# A minibinder against a Streptomyces 4'-phosphopantetheinyl transferase superfamily protein

A tryptophan stands out among the largely nonpolar strand residues at this site on a 4'-phosphopantetheinyl transferase superfamily protein from an unclassified Streptomyces. Variants of a 91-residue minibinder are each compared with the parent sequence, meaning the best design up to that point. All structures and outcomes are computed rather than measured, and real binding may differ.

Target sequence: MVVPGAEAVGVDIENGVITPRAAGFVLAERERRTLLGPPGGYTARDLFAAKEAAFKALSSMGRLGDFTFWRIGLRRFGDGLLASYRGEPVPVWVRSEADLSFAVAIRR

Starting binder sequence: QKTLTIFFGSSKPAKPFELPDGFALGPDGKLVLLKEGEDAKLTFTAVQVSKKDGKELSRVEVTITYDKETGEVTITHKRDGKPVLTVTVEI

A model of the two together, with the target as the first chain:
């Protein structure tokens, strides 16, 4: 898929295991319910990588606030995810292997 | 004139690399694609290391290509020679 008018790209590669407790602090209940496991097909590590990539792409707009990571919302969009922060949409693509998650976020 | 900024957090390049025509390193350390270059290709290896013992945790080859005719930038991540994630954007 081609994203027209891109100005920034955030890239994140994550390893390890995201505990359920850590996932509870990083992901909103809606995100966990709709995106994790069979309904969404993403792991917690995938979603963490997605938010990190989105955060990096959004950082091109200047320094983000302390709670920005929590406030970046994720939802399903096409064959990937859409991150949003203060109305700014950021498409994110994630791939997962057994030990790594790869995410690329694109900001217009 | 269009540019594209690419942020590499924990996937920073493992070694210094020569920037090909069409790419520049900006004052904040971001990699920037210059619109006036020819077709361009940059390949580097991103290595994650443990803060605790310095051991290598992962190794990913990243290839970035720019096609001046289409205005498209493609970012490909490879692991052990196999593509694992490819994204194309138009600038």
């Amino acid at each position: 898929m081609v994203v027209p008018g891109a100005e920034a790209v955030g890239v994140d590669i994550e390893n390890g295991v995201i505990t359920p407790r850590a996932a509870g602090f990083v992901l909103a209940e809606r995100e966990r319910r709709t995106l994790l496991g069979p309904p969404g097909g993403y792991t917690a590590r995938d979603l963490f990588a997605a938010k990190e990539a989105a955060f990096k792409a959004l950082s091109s707009m200047g320094r983000l606030g302390d709670f920005t990571f929590w406030r970046i919302g994720l939802r399903r969009f096409g064959d990937g995810l859409l991150a949003s922060y203060r109305g700014e949409p950021v498409p994110v693509w994630v791939r997962s292997e057994a030990d790594l998650s790869f995410a690329v976020a694109i900001r217009r | 004139q269009k540019t594209l900024t690419i942020f590499f957090g924990s996937s920073k390049p493992a070694k210094p690399f020569e920037l090909p025509d069409g790419f520049a390193l900006g004052p904040d350390g971001k990699l920037v694609l210059l619109k006036e270059g020819e077709d361009a290709k940059l390949t580097f290896t991103a290595v994650q290391v443990s803060k605790k013992d310095g051991k290598e945790l992962s190794r990913v080859e990243v290839t970035i290509t720019y096609d001046k005719e289409t205005g498209e930038v493609t970012i490909t991540h490879k692991r052990d020679g196999k593509p694992v994630l490819t994204v194309t954007v138009e600038i």

## The first and seventh binder strands

Phe7→Asn alters the first strand of the starting binder, which cannot be reliably placed on the target. The prediction is improved binding, and the substitution is kept. Asn7 pairs its backbone with target Val9 and Val11, rests against Lys56, and hydrogen-bonds to Ser59 and the Lys56 backbone. A small amide plausibly suits this polar spot beside a helix better than an aromatic ring.

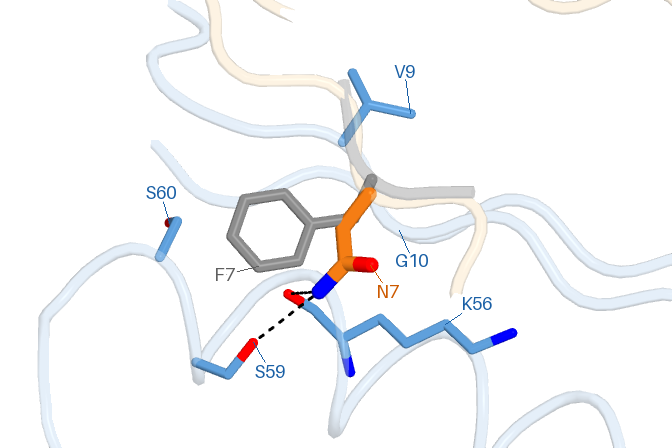
Phe7→Asn, with the old side chain gray, the new one orange, and target Val9, Gly10, Lys56, Ser59 and Ser60 blue. Only one of the repeated predictions is pictured each time, with dashes for its possible hydrogen bonds; the description keeps to bonds found in a majority of the models.

Leu34→Ser/Val89→Ala changes a third-strand leucine without persistent target contact and a seventh-strand valine lying against target Ala6 and Ile106. The pair is a predicted gain for binding and is carried forward. Ala89 keeps only Ile106. Binder Lys30, Glu72 and Val87 now reach target Ser60, Val2 and Ile106, respectively, while binder His77 leaves Val11. Alanine may let the strand settle closer, although neither substitution is tested alone.

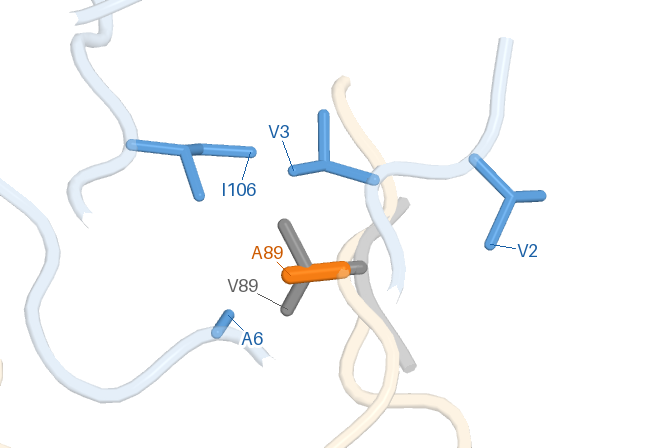
Val89→Ala with target Val2, Val3, Ala6 and Ile106.

## The sixth strand and the target's acidic patch

Phe8→Leu/Lys30→Arg/Arg79→Lys alters a loop residue touching target Val11 and Lys56, a third-strand lysine at Ser59 and Ser60, and a sixth-strand arginine that forms salt bridges with Glu97 and Asp99 and lies on Leu100 and Phe102. The variant is predicted to bind about as well as the parent sequence, which stays. Leu8 preserves its contacts, Arg30 loses Ser60, Lys79 retains only Leu100, and binder Glu72 leaves Val2. The salt bridges therefore appear dispensable.

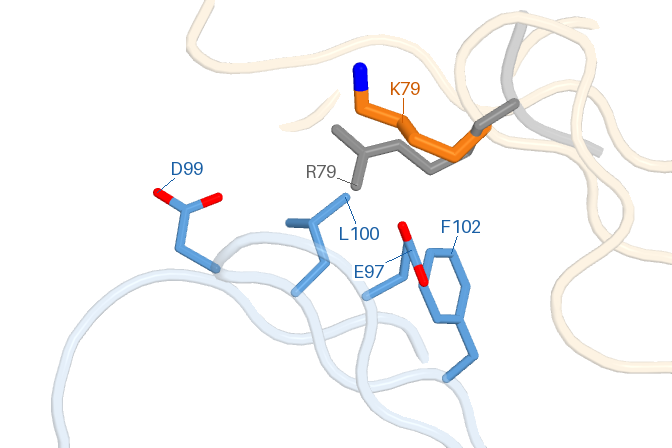
Arg79→Lys with target Glu97, Asp99, Leu100 and Phe102.

His77→Pro replaces a sixth-strand residue resting on target Ile13 and Phe102. Carrying it, the binder is expected to be weaker than the parent sequence. Pro77 keeps only Phe102, and other contacts lapse, including that of binder Leu85 with target Arg95. Proline lacks a backbone amide hydrogen and probably distorts the strand.

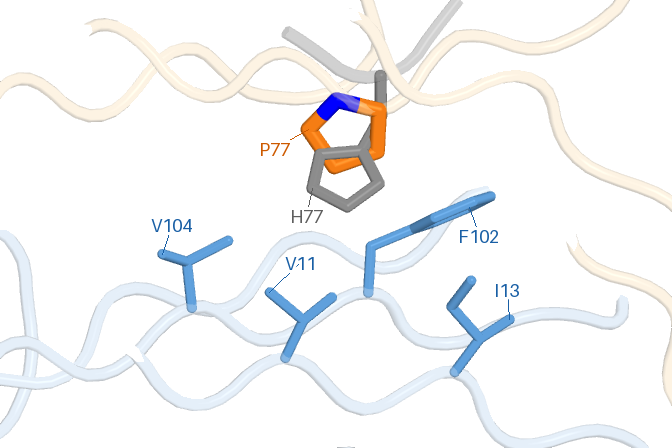
His77→Pro with target Val11, Ile13, Phe102 and Val104.

The Arg79→Phe variant exchanges the arginine bridging to target Glu97 and Asp99 for an uncharged ring. It is modelled as neither stronger nor weaker and is not retained. Phe79 lies across target Glu97, Ala98, Leu100 and Phe102, suggesting that packing can stand in for charge pairing here.

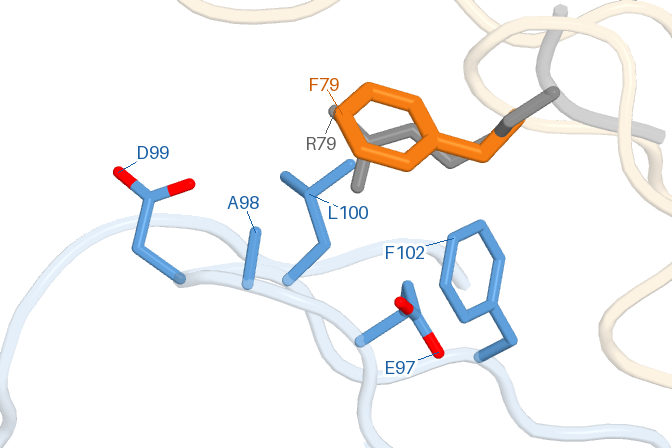
Arg79→Phe with target Glu97, Ala98, Asp99, Leu100 and Phe102.

## Contacts with the target helix

Asn7→Gln lengthens the amide that hydrogen-bonds to the backbone of target Lys56. The computed advantage goes to the parent sequence. Gln7 maintains strand pairing and bonds to Ser59, but both it and binder Phe8 lose their hydrogen bonds to Lys56. The extra methylene probably carries the amide out of position.

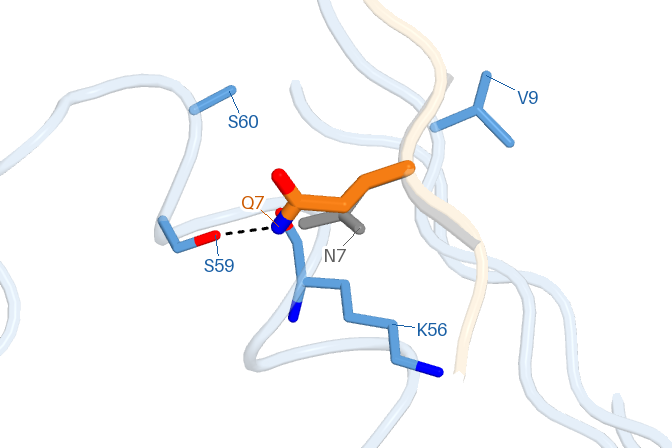
Asn7→Gln with target Val9, Lys56, Ser59 and Ser60.

Lys30→Pro removes a side chain that bonds to the backbone of target Ser59 and leans on Ser60. The prediction is impaired binding. Pro30 has no lasting target contact, so the cost may reflect lost contact with the helix, strain in the binder's third strand, or both.

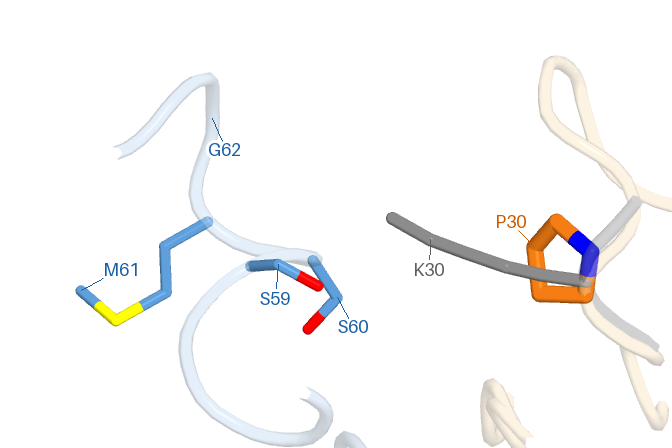
Lys30→Pro with target Ser59, Ser60, Met61 and Gly62.

## The nonpolar sheet and its surroundings

Val87→Ile/Glu90→Ser affects a seventh-strand valine on target Trp93, Val104 and Ile106, and a glutamate whose backbone pairs with Val3, Gly5 and Ala6. The combination is a predicted loss for binding. Both positions keep their partners, but binder Lys30 and Val84 slip off target Ser60 and Glu97, respectively. The contacts do not reveal which substitution is responsible.

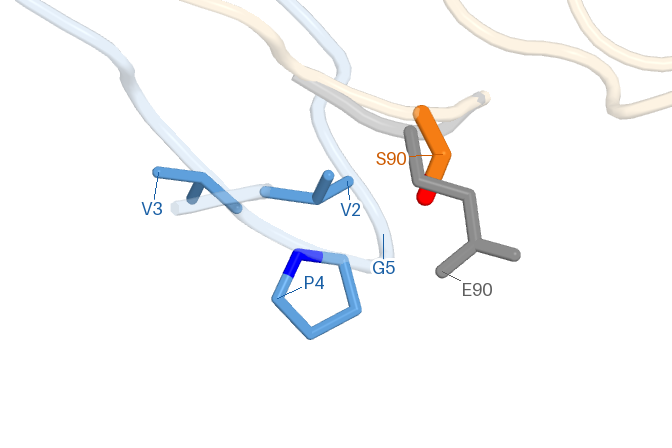
Glu90→Ser with target Val2, Val3, Pro4 and Gly5.

Leu85→Ser changes a seventh-strand residue nestled among target Trp93, Arg95, Phe102 and Ala103. Versus the parent sequence, the variant is predicted to be a far weaker binder, and it no longer docks convincingly. A small hydroxyl side chain presumably cannot cover this largely nonpolar patch, implying that the leucine is an anchor.

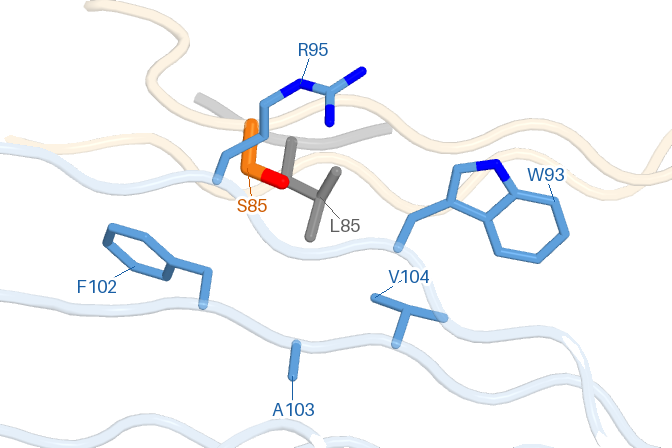
Leu85→Ser with target Trp93, Arg95, Phe102, Ala103 and Val104.

Leu4→Val/Glu72→Gln alters a first-strand leucine spanning target Ala6 through Val9 and a sixth-strand glutamate against Val2. With both, the binder is expected to be weaker than the parent sequence. Val4 reaches only Glu7 and Ala8, and Gln72 merely grazes Val2. Reduced packing at either position could account for the decline.

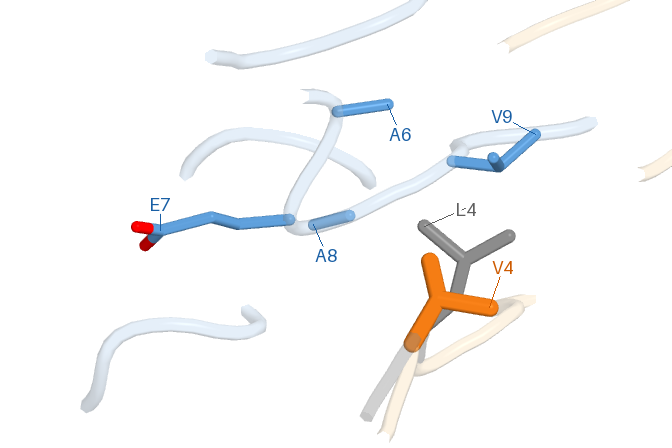
Leu4→Val with target Ala6, Glu7, Ala8 and Val9.

The Leu33→Ile variant modifies a third-strand residue that has no stable contact with the target. It is modelled as a much stronger binder and becomes the parent sequence. Ile33 also stays off the target, so contacts do not explain the gain. One possibility is that β-branching favors the strand conformation and steadies the binder's fold.

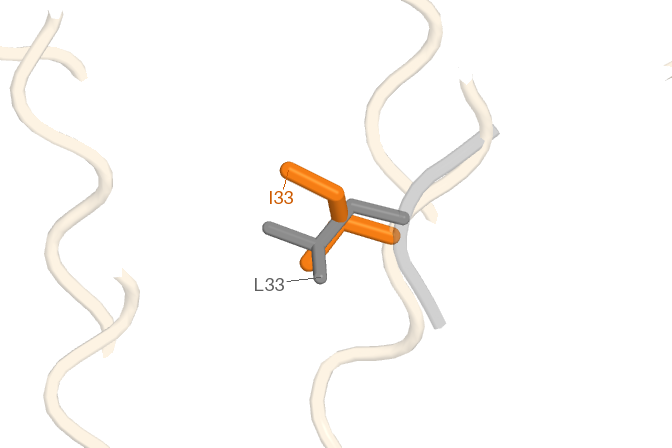
Leu33→Ile, with no target residue near enough to be drawn.

Ala89→Thr enlarges the residue facing target Ile106. In predicted binding, the parent sequence has the advantage. Thr89 adds packing against Val3 and Ala6 and a hydrogen bond to the Val3 backbone, but binder Glu72 loses target Val2. That contact is also absent with the original valine, suggesting that a branched side chain here displaces its neighbors.

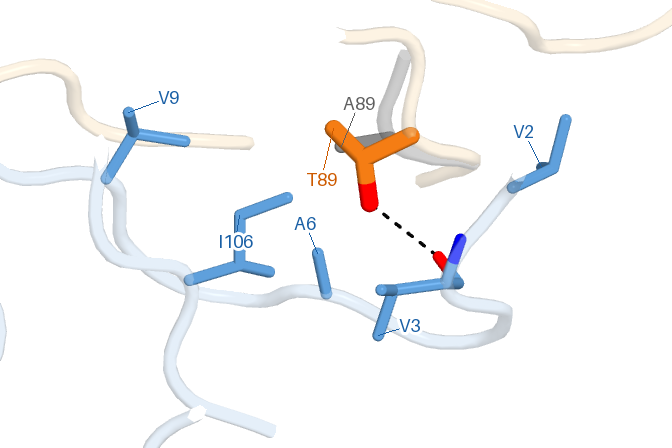
Ala89→Thr with target Val2, Val3, Ala6, Val9 and Ile106.

Ile91→Leu changes the binder's C-terminal residue, which only brushes target Gly5 and Ala6. The calculation indicates impaired binding. Leu91 makes the same marginal contacts, leaving the result unexplained.

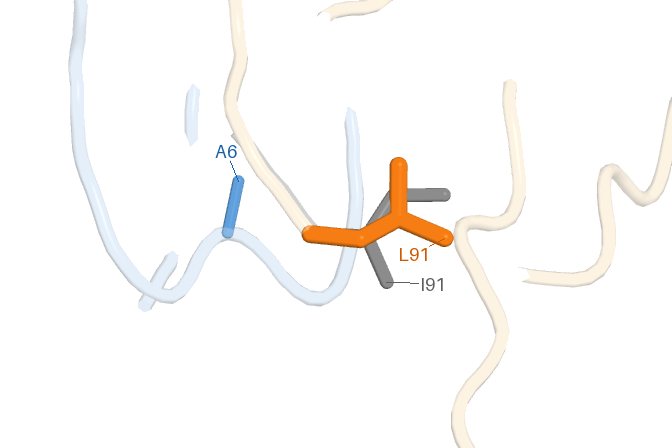
Ile91→Leu with target Ala6.

## Binder loops and flanking strands

Ser11→Leu/Gln48→Leu/Arg79→His involves a loop serine with no regular target partner, a fourth-strand glutamine on target Ile13, and the arginine at the acidic patch. The set is a computed gain for binding and is adopted. Both leucines meet Ile13, His79 lies against Glu97 and Leu100, and binder Lys82 takes over the salt bridge to Glu97. Better burial of Ile13 is a plausible cause, but the individual contributions are unresolved.

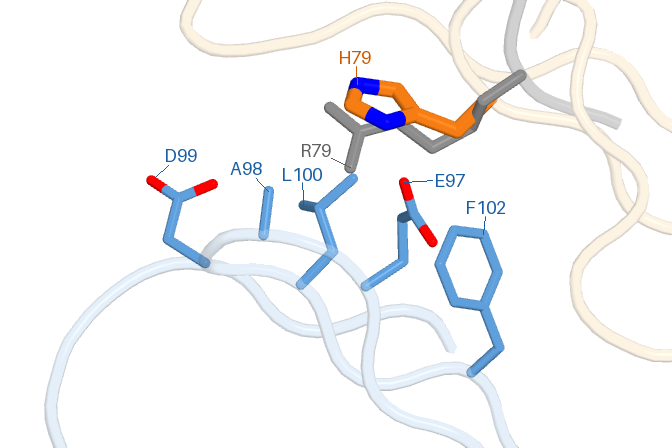
Arg79→His with target Glu97, Ala98, Asp99, Leu100 and Phe102.

Gly9→Glu/Ile75→Leu/Ala89→Tyr changes a loop glycine skimming target Lys56, a sixth-strand isoleucine on Val9, and the alanine on Ile106. Relative to the parent sequence, predicted binding is far weaker. Glu9 forms no salt bridge with Lys56, although binder Ser10 gains a hydrogen bond to it. Leu75 shifts to Val104, and Tyr89 remains on Ile106. Crowding by tyrosine would fit the other position 89 variants, but either accompanying substitution may contribute.

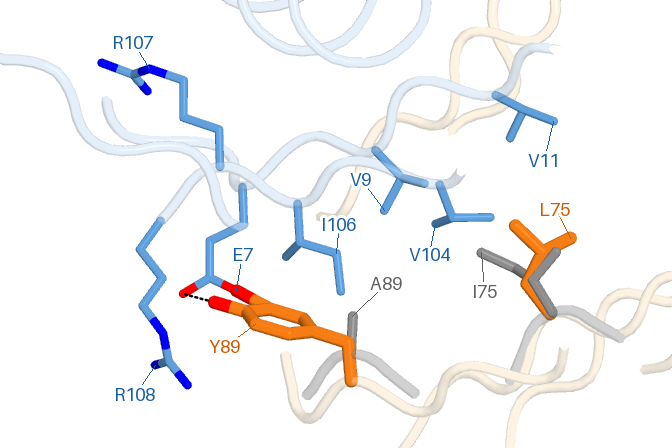
Ala89→Tyr and Ile75→Leu with target residues including Val9, Val104 and Ile106.

Thr5→Ile/Ala14→Glu alters a first-strand threonine backbone-paired with target Glu7 and Val9, and a loop alanine outside the interface. Carrying both, the binder is expected to be little different from the parent sequence, which is retained. Ile5 preserves the pairing and joins binder Lys30 against target Ser60, while Glu14 finds no steady partner. Position 5 seems to contribute mainly through its backbone.

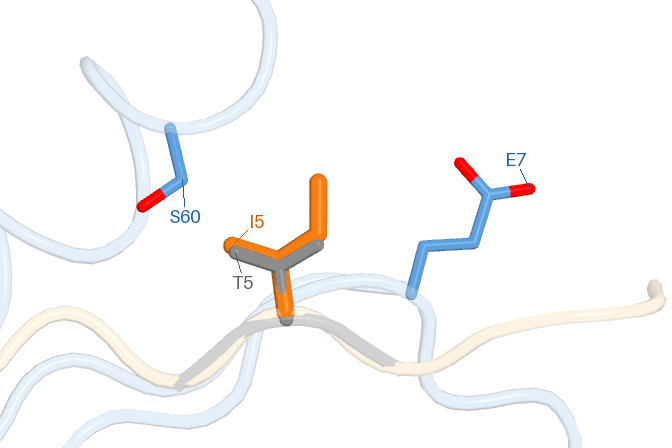
Thr5→Ile with target Glu7 and Ser60.

## The sixth and seventh strands

The Gly71→Val variant adds a side chain at a sixth-strand position lacking sustained target contact. It is modelled as a much weaker binder. Val71 does not engage the target either, yet binder Glu72, His77 and His79 lose target Val2, Ile13 and Glu97, respectively. Binder Lys30 and Ile75 gain contacts with Ser59 and Phe102. Glycine may permit a backbone geometry that positions the whole strand.

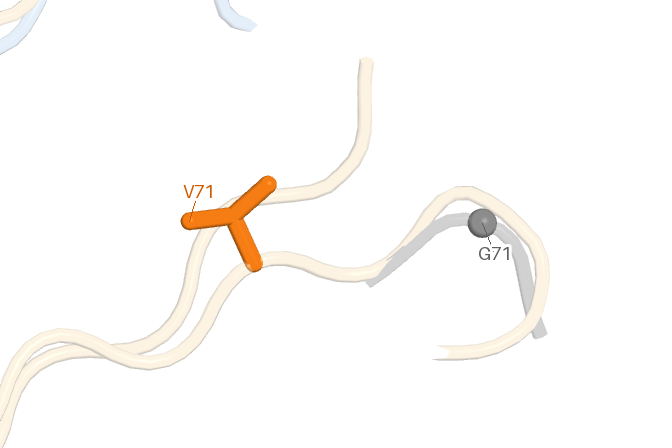
Gly71→Val, with the old binder superposed on the new pose and no target residue near enough to be drawn.

His79→Pro/Val87→Ile/Thr88→Ser changes the histidine on target Glu97 and Leu100, the valine on Trp93, Val104 and Ile106, and a threonine that touches Val2 and pairs with Val3. The predicted advantage lies with the parent sequence. Ile87 keeps its partners and Ser88 adds backbone pairing with target Met1. However, Pro79 loses Leu100, binder His77 leaves Ile13, and the salt bridge from binder Lys82 breaks. Proline may disturb the strand, though Ile87 also appears in an earlier disfavored variant.

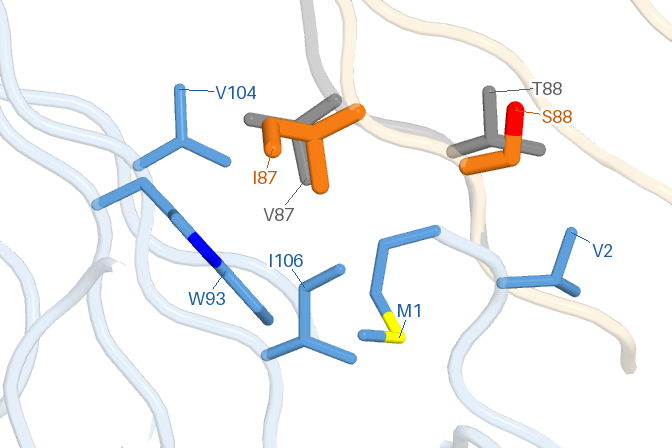
Thr88→Ser and Val87→Ile with target Met1, Val2, Trp93, Val104 and Ile106.

Leu4→Asn/Leu85→Ile/Glu90→Phe replaces the leucine along target Ala6 through Val9, the leucine beside Trp93 and Phe102, and the glutamate paired with the target's N-terminal backbone. Against the parent sequence, the variant is predicted to bind far more weakly, and no dependable bound arrangement emerges. Disruption of both leucine contacts is a reasonable inference, but no single substitution can be blamed.

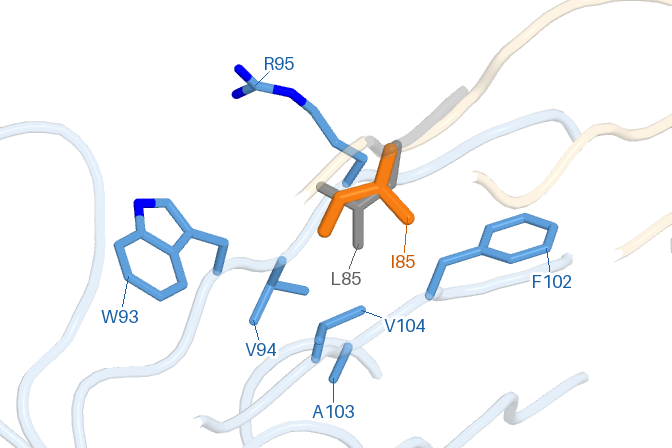
Leu85→Ile with target residues including Trp93, Arg95, Phe102 and Val104.

## What the predictions favor

The best design carries Phe7→Asn/Ser11→Leu/Leu33→Ile/Leu34→Ser/Gln48→Leu/Arg79→His/Val89→Ala. Its interface is confidently modelled, and its predicted binding far exceeds that of the starting binder.

Final binder sequence: QKTLTINFGSLKPAKPFELPDGFALGPDGKLVISKEGEDAKLTFTAVLVSKKDGKELSRVEVTITYDKETGEVTITHKHDGKPVLTVTAEI

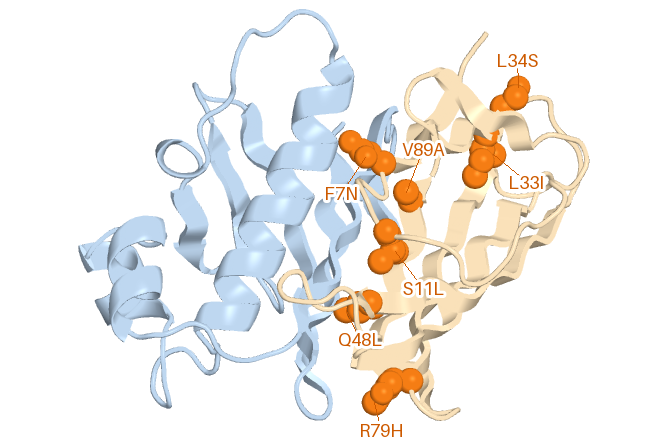
The final complex, with the target pale blue, the binder pale orange, and side chains that differ from the start as orange spheres.

The predictions favor a binder that pairs backbones with the target's N-terminal region: binder positions 5 and 7 with target Glu7, Val9 and Val11, and positions 88 and 90 with Val3, Gly5 and Ala6. At binder position 7, asparagine suits the adjacent target helix better than glutamine or phenylalanine.

Nonpolar packing supplies much of the remainder. The favored binder has Leu85 between target Trp93 and Phe102, Val87 beside it, a small Ala89 on Ile106, and Leu4 along the paired target strand. Binder Leu11 and Leu48 cover target Ile13, though their support, like that for Leu4 and Val87, comes from combined substitutions. Position 79 needs no positive charge despite the nearby acidic residues. Away from the target, binder Ile33 and Gly71 are strongly preferred to the alternatives tried.

The predictions argue against a small polar residue at binder position 85, branched or bulky residues at 89, leucine at 91, and proline within the contacting strands.